Target, an archaeal UPF0175 family protein (possibly a single domain of it): MSQLISVRLPEDIHTELDHLSKAEDKDKSAIIRELLTRGIKEKRLDKAIELYSQGKITLWKAARTADVSLWKIIEVLREKHVELQYGPEELKEDLKALEESP

Starting design, a 94-residue minibinder: SDAEIAKRMGPGSKADIYQRRGLAIIWIIEALARQGRLPPAEARRIAAEFRRFVDAVEREPDEDAVERLFYALLRAHPRLVELLREVLREALAQ

The site is mostly helical. At one end, target W60 meets binder helix 1, the loop after it and helix 3, while target W71 lies against helices 2 and 3. Binder helix 2 also covers target I74, L77, L84 and Y86. At the other end, binder helices 4 and 5 meet a target helix that combines the nonpolar L91, L95 and L98 with the acidic E93, D94 and E99.

All structures and effects on binding described here are computed predictions, with no laboratory measurement behind them. Each variant is compared with the parent sequence, meaning the best design up to that point.

## Variant 1: G10T

Binder G10 sits in the loop after helix 1 and only grazes target T58. With threonine here, the modelled interaction gets stronger, and G10T enters the parent sequence.

T10 itself stays at the fringe of T58, and the changes appear elsewhere. Binder P11 reaches target I57, while binder R20 meets target Y52 and moves its hydrogen bond from the backbone of target Q85 to that of L84. Binder L23 loses target W71. Threonine is less flexible than glycine, so it may help by settling the loop.

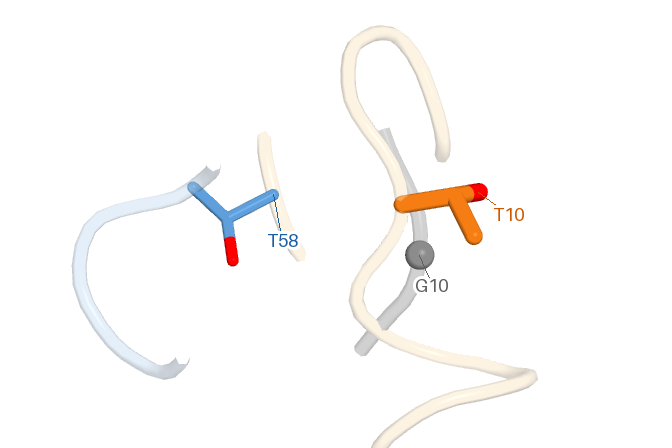
Binder mutation G10T beside target T58, with the old residue in gray, the new one in orange and the target in blue. Here and below, any dashes link polar atoms that lie close in one sampled model; the text follows the consensus of the predictions, so the two can differ.

## Variant 2: L69G

Binder L69, in helix 4, has no consistent contact with the target. The glycine variant ranks about level with the parent sequence and is not kept.

G69 finds no partner either. Glycine usually costs a helix some stability, but no such cost is evident in the ranking.

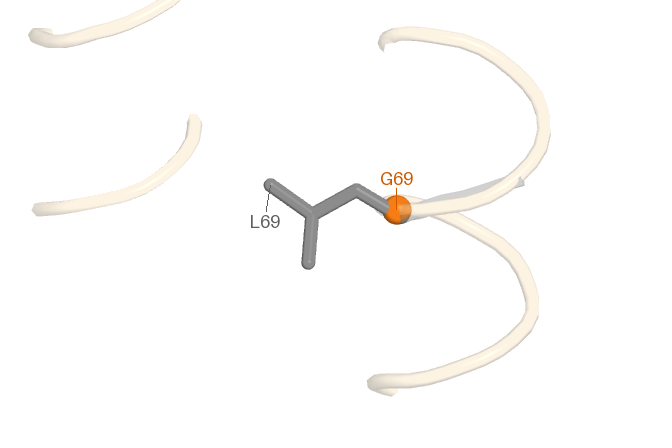
Binder mutation L69G, with no target residue near enough to be drawn.

## Variant 3: M9F

Binder loop residue M9 rests against target W60 and forms a backbone hydrogen bond to target T58. Phenylalanine is expected neither to help nor to hurt, so M9 stays.

F9 retains both interactions, and binder Q19 and R20 add contacts with target L70 and L59, respectively. A backbone bond needs no particular side chain, and either nonpolar group seems adequate against the tryptophan.

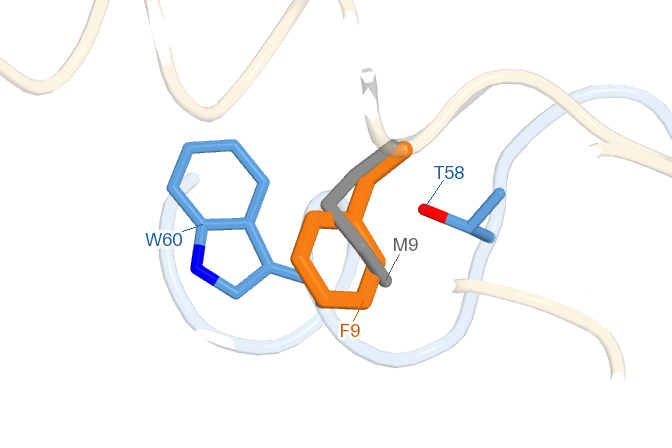
Binder mutation M9F with target T58 and W60.

## Variant 4: F70W

In helix 4, binder F70 lies against the acidic target D94. By the score, tryptophan is roughly equivalent, and the parent sequence is unchanged.

W70 donates a hydrogen bond to D94, but binder R21 loses its close packing with that residue, as binder D55 does with target W71. The gains and losses may cancel.

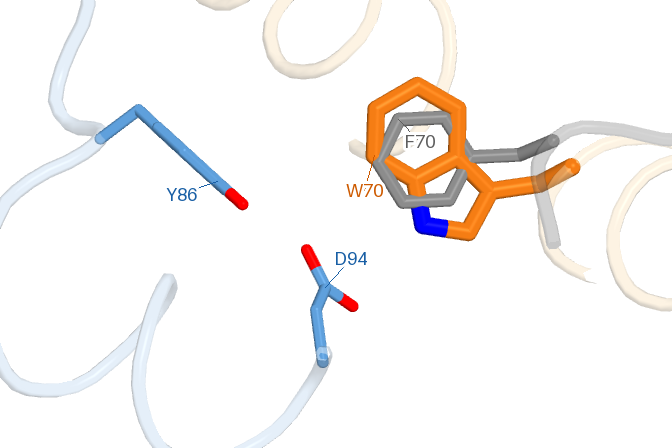
Binder mutation F70W with target Y86 and D94.

## Variant 5: A91L

Binder A91, near the end of helix 5, touches target P88. The modelled interaction is about as strong with leucine, which is not carried forward.

L91 on the binder reaches the same proline and nothing more. Extra bulk seems to find little to bury at this edge of the site.

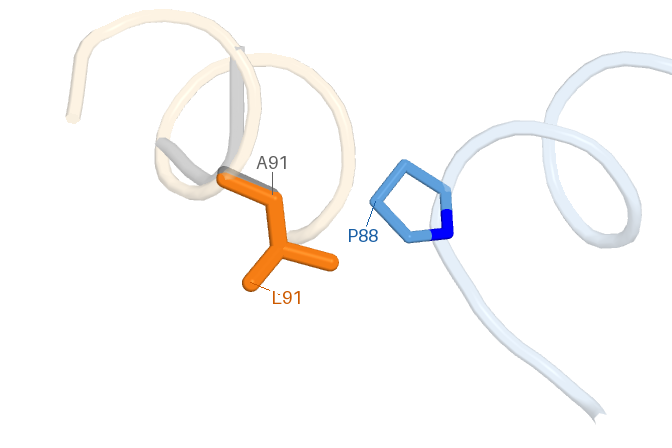
Binder mutation A91L next to target P88.

## Variant 6: E30Q

Binder E30, in helix 2, forms a salt bridge with target R78. The ranking hardly moves with glutamine, and E30 remains.

Q30 hydrogen-bonds to the same arginine, while binder L23 trades target L84 for W71. A neutral polar partner apparently serves R78 about as well as a charged one.

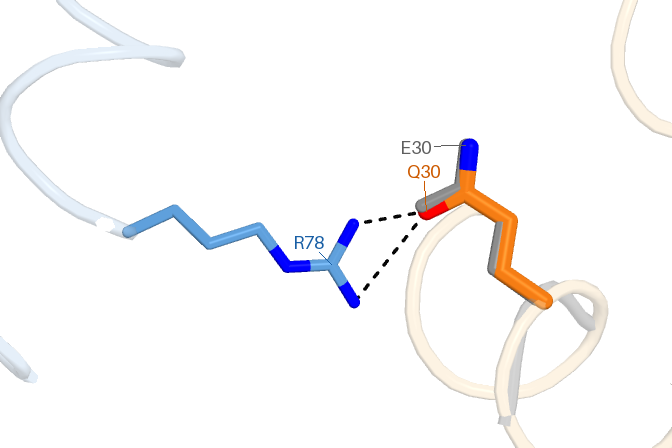
Binder mutation E30Q with target R78.

## Variant 7: Q19I

From helix 2, binder Q19 lightly brushes target L59, W60 and L70. Isoleucine leaves the modelled interface about as good as before and is not adopted.

I19 makes only marginal contact with L70. Binder L23 regains target W71, but binder E58 fits less closely against target W60. Nonpolar character probably adds little here because the side chain does not engage the nearby leucines.

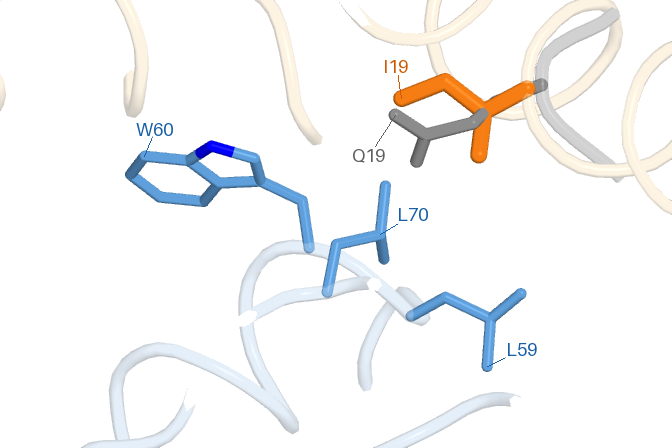
Binder mutation Q19I among target L59, W60 and L70.

## Variant 8: D16A

Binder D16, early in helix 2, sits against target T58. The alanine variant ranks much like the parent sequence, which keeps D16.

A16 still touches T58, and binder R20 shifts its packing from target Y52 to L84. This suggests that the contact does not depend on the carboxylate.

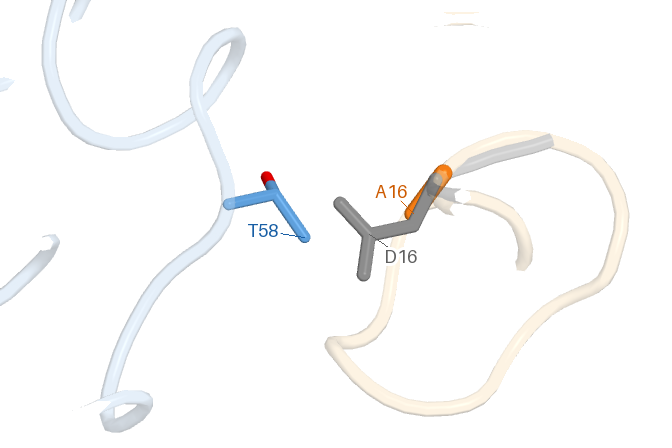
Binder mutation D16A beside target T58.

## Variant 9: F70K

Lysine replaces binder F70, the helix 4 ring that lies against target D94. No clear change in binding is predicted, and the mutation is set aside.

K70 forms a salt bridge with D94. Meanwhile, binder R21 shifts its packing from target D94 to E90, and binder E58 loses its hydrogen bond to target W60. The new charge pair may only make up for what is lost.

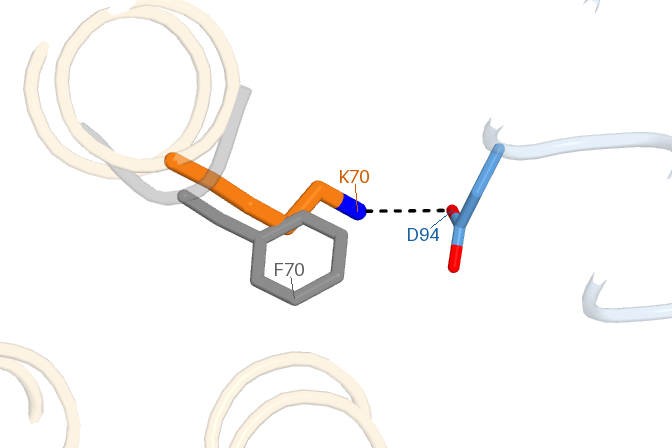
Binder mutation F70K with target D94.

## Variant 10: F70R

Arginine replaces the same binder F70 beside target D94. This variant is superior by the score, and F70R joins G10T in the parent sequence.

R70 takes over the salt bridge to D94 from binder R21, which now leans on target E90. Binder L23 regains target W71, and binder A91 leaves target P88. Charge alone does not explain the gain, since lysine also pairs with D94. The reach and broad guanidinium group of arginine may fit better, and here the bond from binder E58 to target W60 survives.

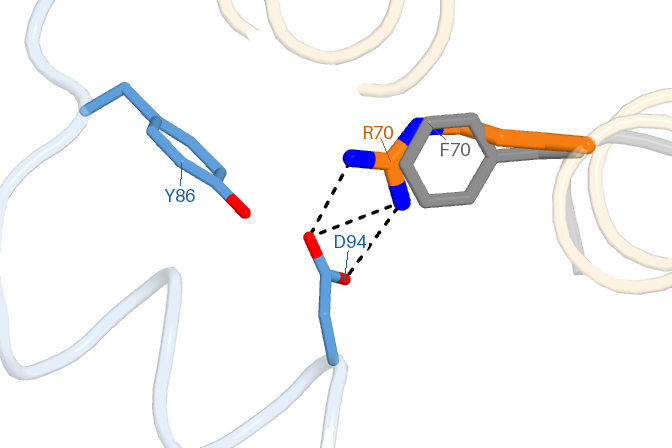
Binder mutation F70R with target Y86 and D94.

## Variant 11: V54E

Binder V54, in helix 3, lies against target W71. The modelled interface deteriorates with glutamate, so valine is retained.

E54 still touches W71, but binder M9 loses its backbone bond to target T58, and the salt bridge to target D94 passes from binder R70 back to R21. A likely cause is the cost of partly burying a carboxylate against an aromatic ring, with effects that spread along the interface.

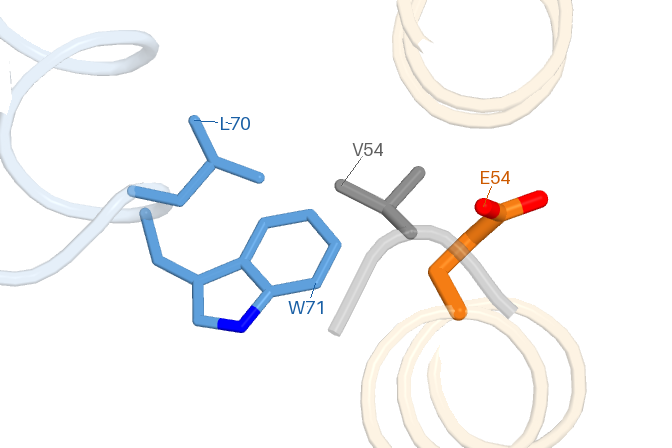
Binder mutation V54E with target L70 and W71.

## Variant 12: Q19R

Arginine takes the place of binder Q19, the helix 2 residue at the margin of target L59, W60 and L70. The variant ranks far worse and is dropped.

The prediction gives no reliable placement of the binder, so there are no new contacts to interpret. Since glutamine and isoleucine are both tolerated, a long, charged side chain may be hard to accommodate among these nonpolar residues.

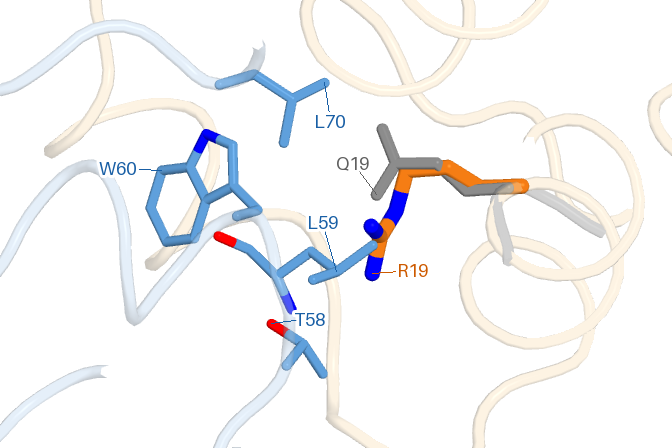
Binder mutation Q19R, laid onto the pose of the parent sequence, with target T58, L59, W60 and L70.

## Variant 13: L23V

Binder L23, in the middle of helix 2, contacts target W71, I74 and L84. Shortening it to valine is expected to help, and L23V is carried forward with G10T/F70R.

V23 keeps target I74 and L84 and gives up W71. The contacts alone do not explain the improvement. One possibility is that the smaller side chain fits this nonpolar patch with less crowding.

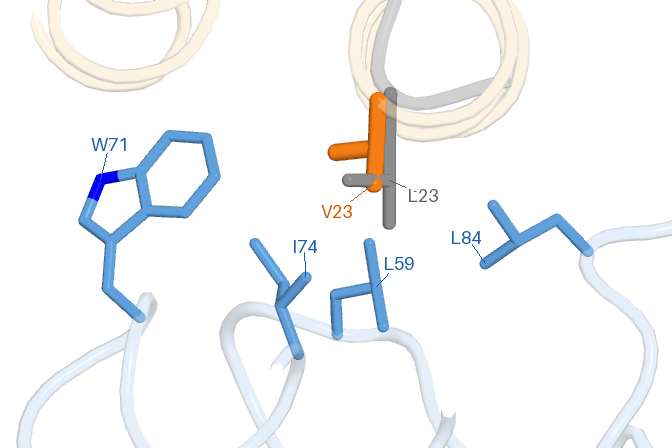
Binder mutation L23V with target L59, W71, I74 and L84.

## Variant 14: L84V

The binder's own L84, in helix 5, meets target L91. With valine the modelled interaction gets weaker, and leucine stays.

V84 touches both L91 and L95 of the target. However, binder R20 loses its hydrogen bond to the backbone of target L84, and binder R21 loses target E90 and its salt bridge to E93. The shorter, beta-branched residue may reseat helix 5 at the expense of these helix 2 interactions.

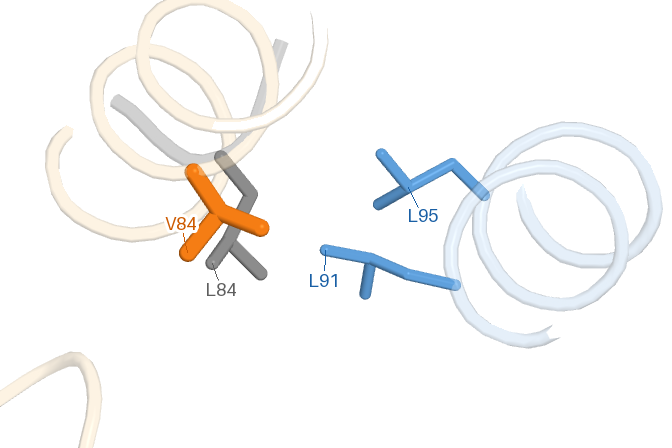
Binder mutation L84V with target L91 and L95.

## Variant 15: R51L

Binder R51, in helix 3, lies along target W71. The leucine variant is inferior by the score and is not kept.

L51 still reaches the tryptophan, but binder I26 loses target W71 and binder W27 loses target I74. Binder R34 moves away from the like-charged target R78, evidently without enough benefit to compensate. The long, flat-tipped arginine may hold W71 in a way that supports the surrounding packing.

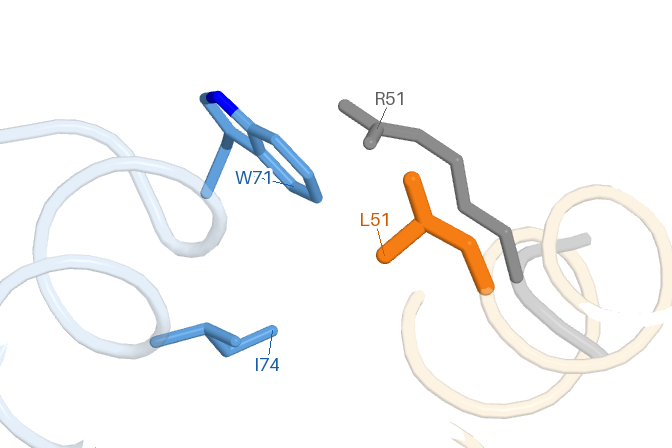
Binder mutation R51L with target W71 and I74.

## Variant 16: L88I

Binder L88, in helix 5, nestles among target P88, L91, K92 and L95. Isoleucine is expected to hurt, so the parent sequence keeps L88.

I88 no longer reaches P88. Binder R21 also loses target E90 and E93, and binder I25 loses target Y86. The two side chains are equal in size, which points to shape: branching nearer the backbone probably suits this pocket less well.

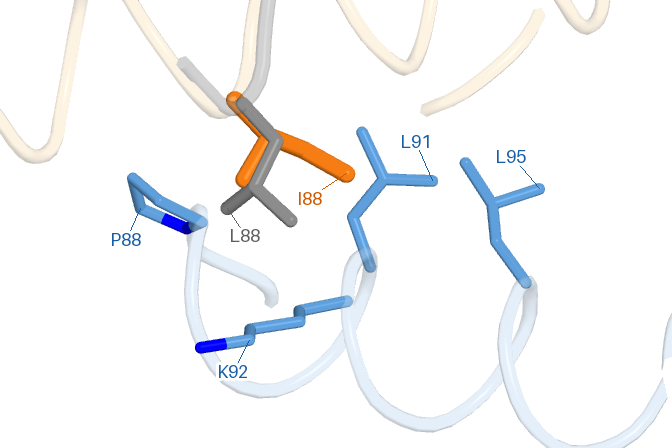
Binder mutation L88I among target P88, L91, K92 and L95.

## Variant 17: R75A

Binder R75, in helix 4, hydrogen-bonds to the backbone of target A97 and touches target L98 and P102. The alanine variant ranks about the same, and R75 is retained.

A75 keeps only a glancing contact with L98. The lost interactions lie near the end of the target chain, where exposure and flexibility may limit their worth.

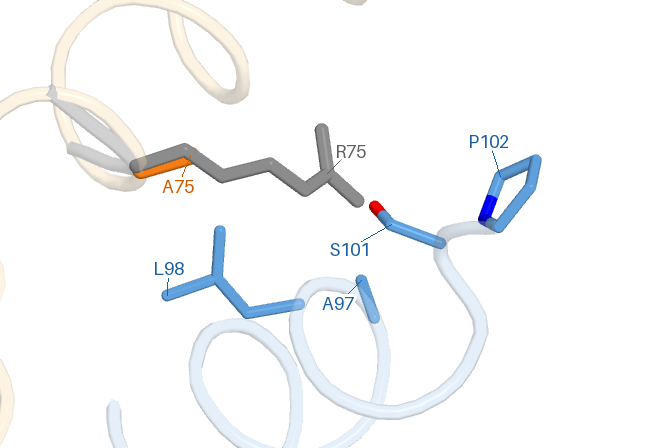
Binder mutation R75A with target A97, L98, S101 and P102.

## The best design

The top-ranked design carries G10T/L23V/F70R: SDAEIAKRMTPGSKADIYQRRGVAIIWIIEALARQGRLPPAEARRIAAEFRRFVDAVEREPDEDAVERLRYALLRAHPRLVELLREVLREALAQ

It ranks far better than the starting design, and its interface is predicted with confidence.

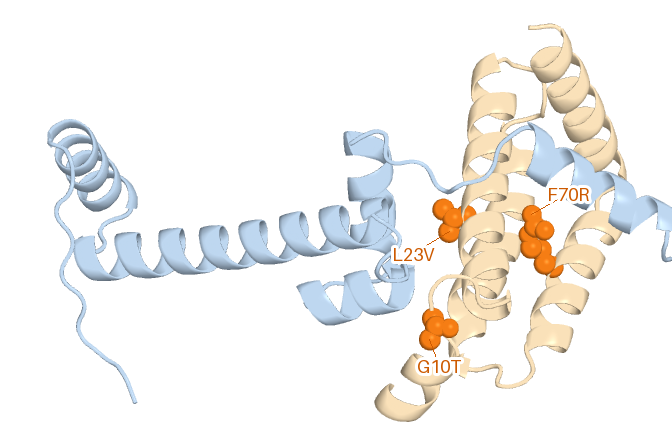
The whole final complex, with the target in pale blue, the binder in pale orange and the side chains of G10T/L23V/F70R as orange spheres.

## What this target wants

The predictions favor a binder that covers both target tryptophans. Binder I5, A6 and M9 give W60 a nonpolar surface, and E58 adds a hydrogen bond. Binder I26, R51, V54 and the hydrogen-bonding D55 surround W71. In the binder loop beside target T58, threonine is preferred to glycine at position 10.

Nonpolar residues of suitable shape carry much of the remaining modelled interface. Binder V23 and W27 cover target I74 and L84, binder A24, I25 and I28 meet target Y86, and binder L74, V81, L84 and L88 line target L91, L95 and L98. Valine ranks above leucine at binder position 23, whereas leucine ranks above the beta-branched replacements at 84 and 88.

The target's acidic residues are paired with arginines: binder R21 with E93, R70 with D94 and R85 with E99. At binder position 70, arginine is favored over phenylalanine, while lysine and tryptophan bring no clear gain.

The substitutions tried at binder positions 9, 16, 30, 69, 75 and 91 make little predicted difference. The predictions argue against glutamate at binder position 54, leucine at 51, valine at 84, isoleucine at 88 and, most strongly, arginine at 19.